Side-chain changes in a minibinder against recombination endonuclease VII

The target was recombination endonuclease VII from Streptomyces.

Target sequence: MTEAERDTLIASQRGLCVICLDAPPVHVDHCHKTGSVRGVLCFNCNSAIGKLRDDPEVGRRAVAYLEGNSWKPTLVAPGVYQLPS

Starting binder sequence: PSREEVREEMMEAKELFREAFRKEGAISSKEMLITLLKFIVLYLDYNQGADLEEISREISEIRKFLKEKLAQ

All structures and outcomes came from computing and comparing predicted complexes; none was measured.

The first mutant carried E12D, in helix 1 of the binder, where the glutamate had no steady contact with the target. Its predicted affinity came out ahead of the starting design's. D12 formed a salt bridge with target R14, as did binder E8, suggesting that the shorter acid helped gather negative charge around this loop arginine. The mutant became the parent, the design on which further changes were made.

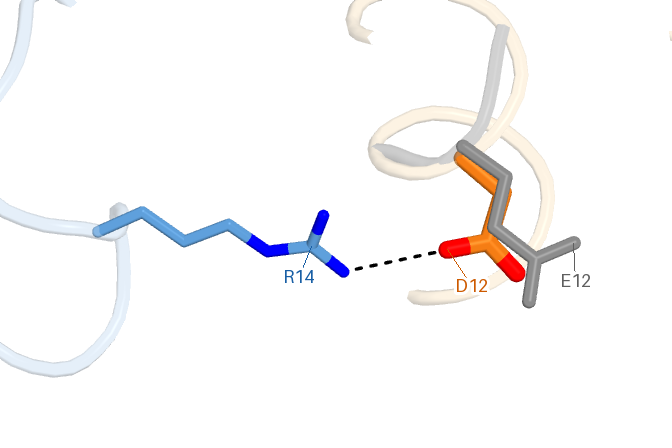
E12D beside target R14, with the old side chain in gray, the new one in orange and the target residue in blue. The close-ups each come from a single predicted structure, whose polar contacts are dashed; the text follows the consensus of the predictions, so the two can differ.

L44Q replaced a helix 2 leucine that rested against target I49, D54 and P56. In sum, the prediction was a setback. The glutamine stayed against P56 and hydrogen-bonded to D54 but lost I49, and binder Q48 lost its bond to the target's D54 backbone. New contacts here and elsewhere apparently could not repay the loss of a nonpolar side chain.

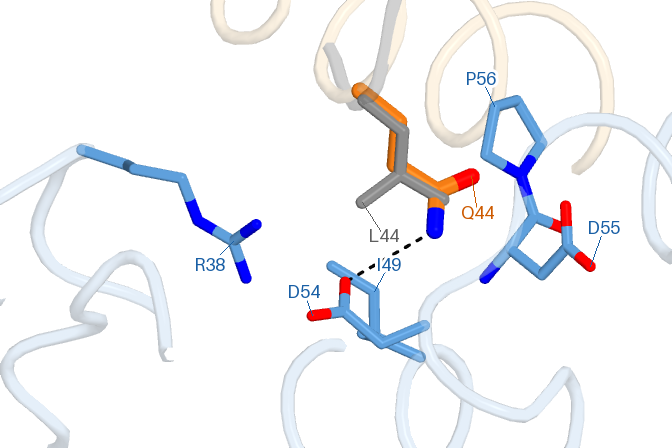
L44Q with target R38, I49, D54, D55 and P56.

Y43L changed a helix 2 tyrosine that lay among target V18, I19, R38, L41 and I49 and hydrogen-bonded to target D29 and the G39 backbone. The computed verdict was a large loss. Leucine reached only I19, and was probably too short to fill the space that the ring had occupied.

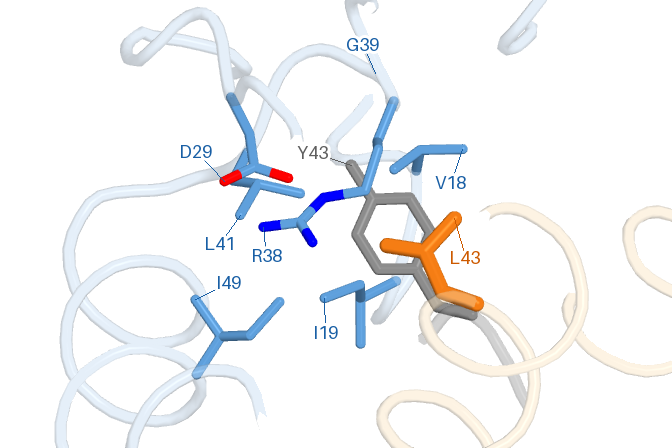
Y43L among target V18, I19, D29, R38, G39, L41 and I49.

L37W put tryptophan in place of a helix 2 leucine that touched A62 and V63 on a target helix. With this change, the binder was expected to grip the target far more loosely than the parent did. The indole met target L52 and L66 instead, and binder K30 no longer lay against L66. The ring was probably too bulky to sit where leucine had.

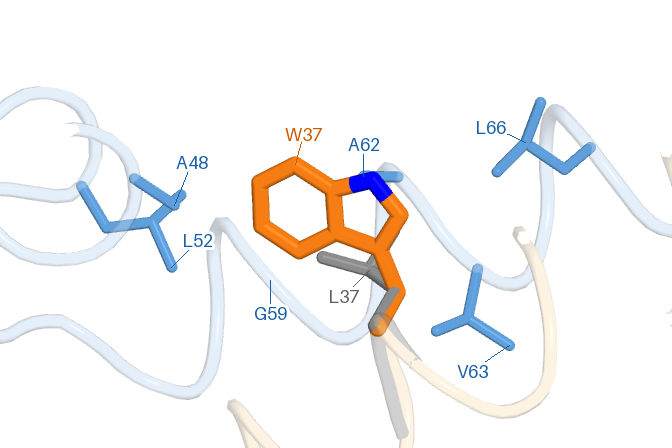
L37W with target A48, L52, G59, A62, V63 and L66.

L37Q exchanged the same leucine, next to target A62 and V63, for a polar residue of similar size. Set against the parent, its predicted affinity fell far behind. The complex could not be modelled reliably, so no contacts could be assigned; burying an amide against this nonpolar patch was a plausible cost.

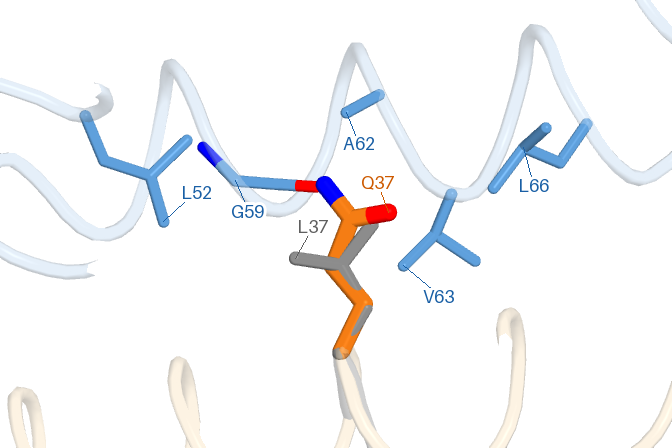
L37Q laid onto the parent's pose, with target L52, G59, A62, V63 and L66.

Y43I substituted isoleucine for the tyrosine that spanned the pocket formed by target V18, I19, I49 and their neighbors. The modelled result amounted to a severe setback. No dependable placement of the binder emerged. As with leucine, a short, branched side chain seemed a poor stand-in for the ring.

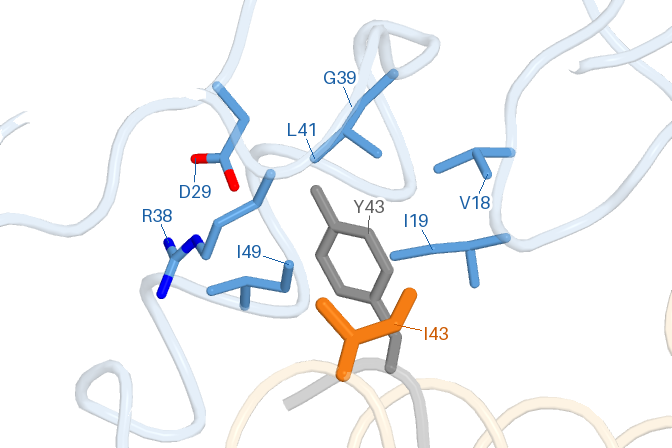
Y43I with target V18, I19, D29, R38, G39, L41 and I49.

Y43F removed only the hydroxyl through which that tyrosine bonded to target D29 and G39. On evaluation, the predicted verdict was neutral. Phenylalanine gave up those bonds and the contact with target L41 but retained V18, I19, R38 and I49. Together with the aliphatic mutants, this implied that the aromatic ring supplied most of the position's value. The parent kept its tyrosine.

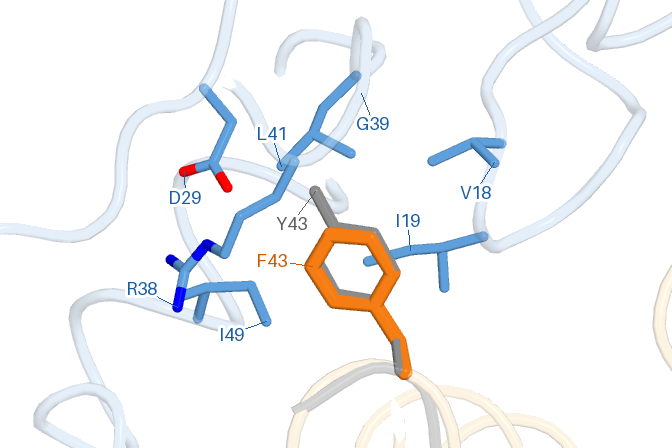
Y43F surrounded by target V18, I19, D29, R38, G39, L41 and I49.

F21K placed a lysine in helix 1, where phenylalanine had leaned on target D22. Once it was made, the binder was predicted to hold the target more tightly than the parent did. K21 formed a salt bridge with D22, and a positive charge was probably a better partner for this loop carboxylate than a nonpolar ring. The change was carried forward with E12D.

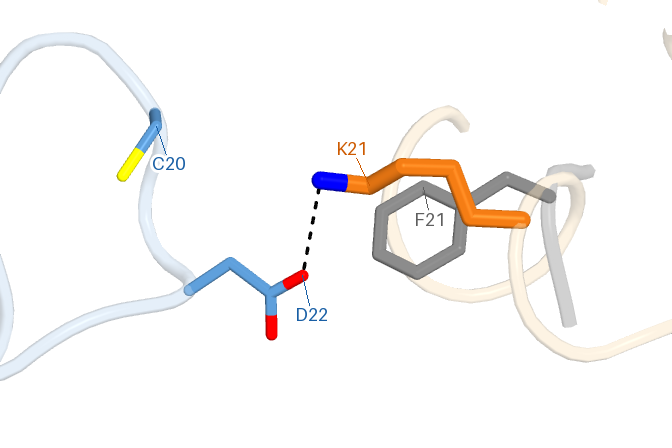
F21K near target C20 and D22.

K30V replaced a helix 2 lysine that lay against target L66 and hydrogen-bonded to its backbone. The variant's computed affinity came out even with the parent's. Valine made no lasting contact with the target, so the lysine's interactions appeared to contribute little. The change was not kept.

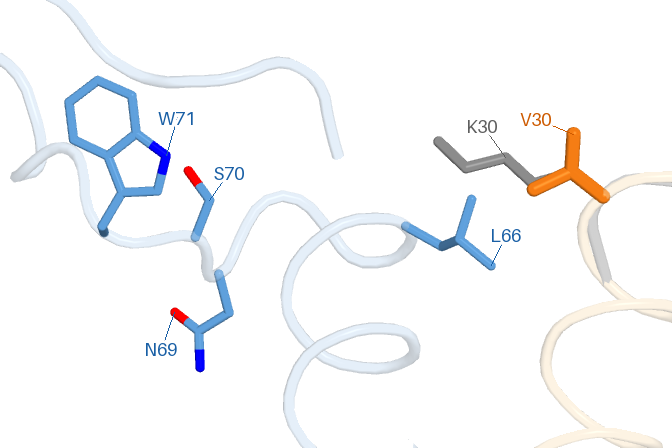
K30V with target L66, N69, S70 and W71.

K38Q removed the charge from a helix 2 residue that touched target V63 and formed a salt bridge with target E67. Overall, it was predicted to be a neutral change. Glutamine preserved the V63 contact without the bridge, perhaps because an ion pair open to water offers little net benefit. K38 was retained.

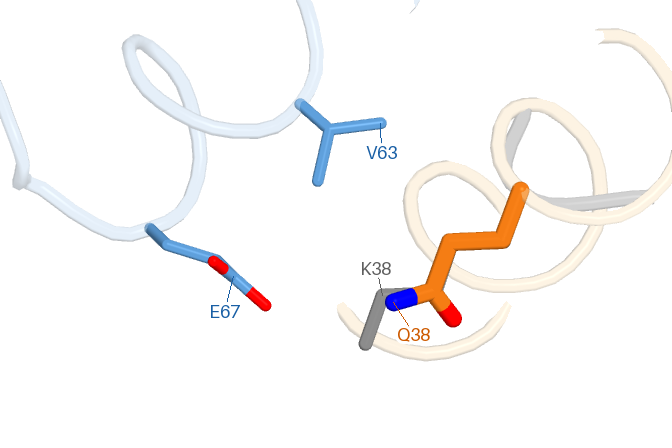
K38Q beside target V63 and E67.

K14A shortened a helix 1 lysine that contacted target I19 and L21 and hydrogen-bonded to the backbone of target V18. The calculation returned a gain. Alanine sat against target C20 and L21, while binder M11 gained contact with target V18, binder E15 with target R14, and binder R18 with the target's L21 backbone. Although binder L36 lost touch with C20, the small side chain seemed to let helix 1 settle more snugly on this loop. K14A joined E12D and F21K in the parent.

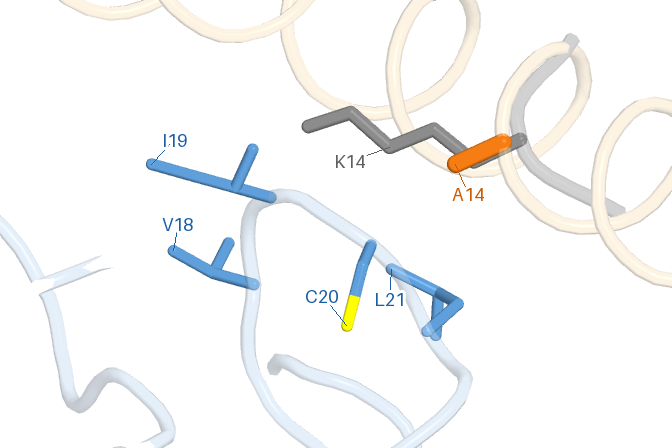
K14A with target V18, I19, C20 and L21.

R18K altered the helix 1 arginine that now hydrogen-bonded to the backbone of target L21 and rested on target D22. The resulting binder was expected to grip about as tightly as the parent. Lysine reproduced both interactions, although binder E15 lost some contact with target R14. Either long, basic side chain appeared adequate, and arginine stayed.

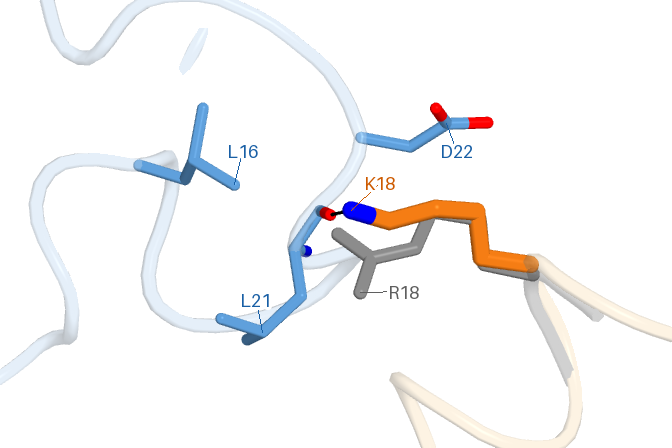
R18K near target L16, L21 and D22.

R22H changed another helix 1 arginine, this one salt-bridged to target D22. In predicted affinity, the mutant drew level with the parent and was not adopted. Histidine only grazed D22. The bridge may have been dispensable because binder K21 already paired with the same carboxylate.

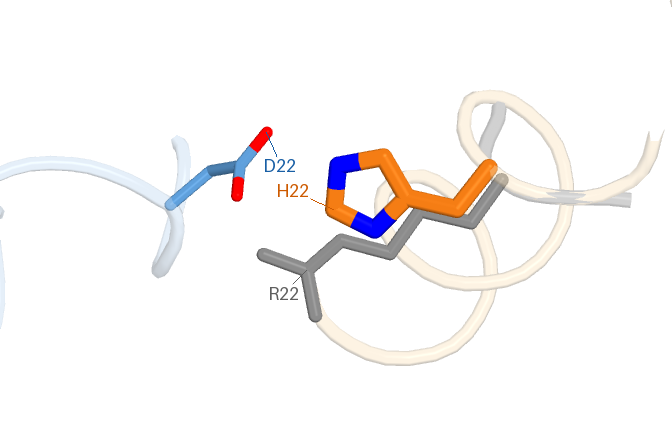
R22H beside target D22.

N47F introduced a ring in helix 2 where asparagine had touched target R38. The computed effect was, in short, neutral. Phenylalanine also lay against R38 and found no other partner, which probably explained why the added bulk brought no benefit. The parent was unchanged.

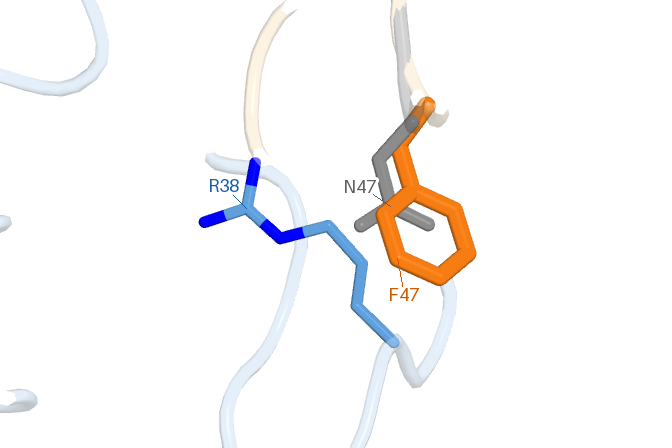
N47F beside target R38.

M11N replaced a helix 1 methionine that stretched across target Q13, V18 and L21. The verdict from the prediction was a loss. Asparagine touched only L21. Binder R7 also traded its hydrogen bonds with target S12 for bonding to the V18 backbone, and binder A14 parted from target C20. Methionine's length and nonpolar character seemed to help seat this stretch of the helix.

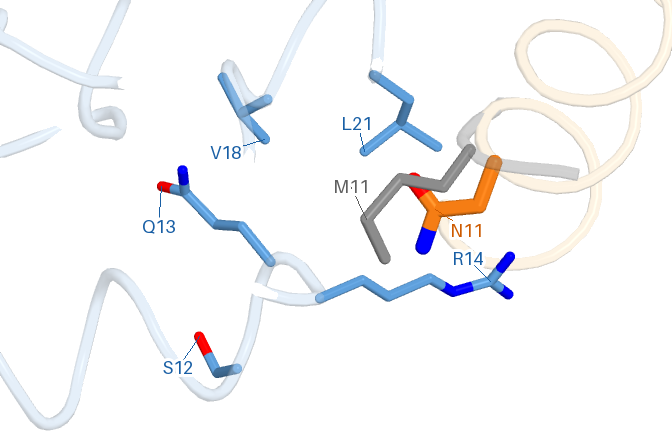
M11N with target S12, Q13, R14, V18 and L21.

K30Q changed the lysine that touched target L66 and bonded to its backbone. With glutamine there, the modelled grip was about as firm as the parent's. Only the backbone hydrogen bond remained. Like K30V, this pointed to a tolerant position, and the lysine was left in place.

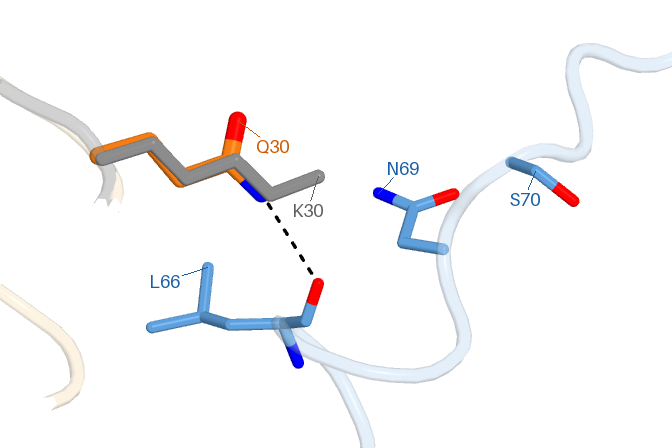
K30Q near target L66, N69 and S70.

A14M lengthened the helix 1 alanine that sat against target C20 and L21. Compared with the parent, its predicted affinity came out behind. Methionine contacted target V18, I19 and L21, much as the original lysine had, and binder M11 lost its contact with V18. Both long side chains had thus fared worse than alanine, consistent with limited room between the helix and the loop.

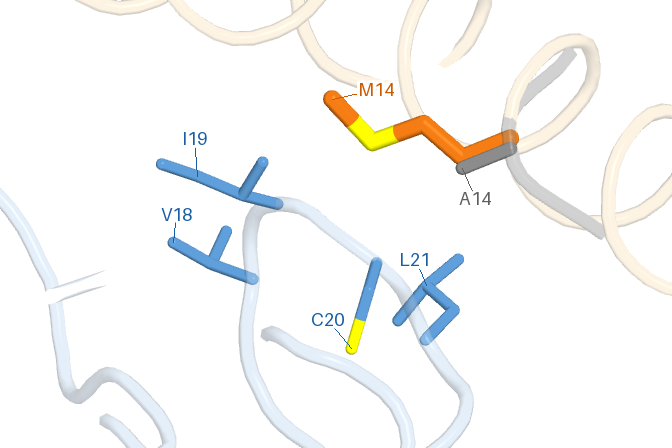
A14M with target V18, I19, C20 and L21.

L36A trimmed a helix 2 leucine that only brushed target C45. The calculation judged it neutral. Alanine had no persistent target contact, while binder I40 picked up target C45 and A48. The leucine probably contributed little, or its neighbor compensated; the change was not carried forward.

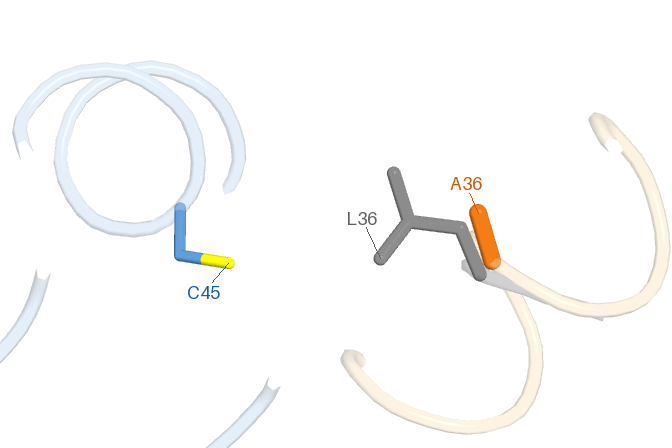
L36A beside target C45.

V41T put a hydroxyl in place of a methyl group on a helix 2 valine that met target G59 and R60. After this change, the binder was predicted to hold on about as well as the parent. Threonine touched target P56 and R60, binder D45 gained contact with P56, and binder L37 lost target V63. The similar branched shape probably allowed the exchange. Valine was retained.

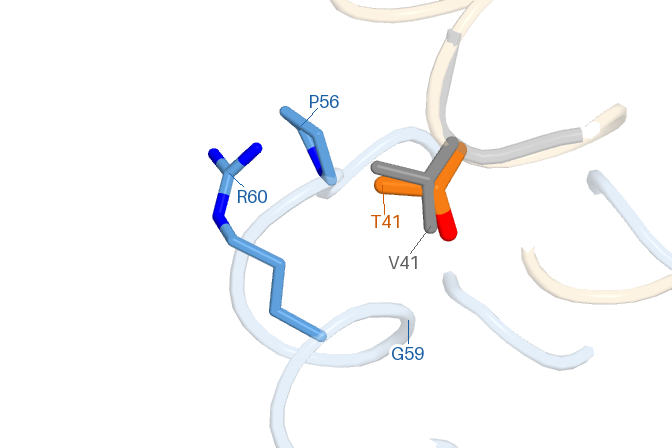
V41T with target P56, G59 and R60.

The best design overall combined E12D, K14A and F21K, and its predicted binding ranked far above that of the starting design.

Final binder sequence: PSREEVREEMMDAAELFREAKRKEGAISSKEMLITLLKFIVLYLDYNQGADLEEISREISEIRKFLKEKLAQ

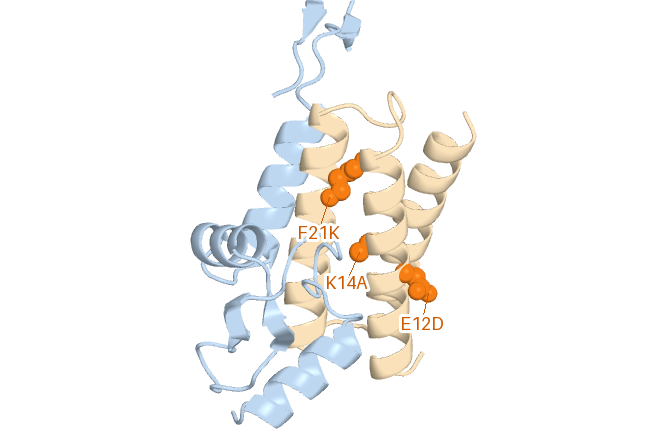
The final complex, with the target in pale blue, the binder in pale orange and the side chains that differ from the start as orange spheres.

Taken together, the predictions favored a binder anchored by helix 2 positions 37, 43 and 44. Position 43 called for an aromatic ring, tyrosine or phenylalanine, against target V18, I19, R38 and I49. Leucine was preferred at position 37, facing target V63, and at position 44, facing target I49 and P56. The changes most to be avoided were leucine or isoleucine at 43 and tryptophan or glutamine at 37, with glutamine at 44 carrying a smaller penalty.

Along helix 1, the predictions favored a close fit to the target's V18 to L21 loop, with methionine at binder position 11 and alanine at 14; a short polar residue at the former or a long one at the latter was disfavored. They also favored complementary charges on either side, with aspartate at 12 facing target R14 and lysine at 21 facing target D22. Binder positions 18, 22, 30, 36, 38, 41 and 47 tolerated the individual changes tested without a predicted gain.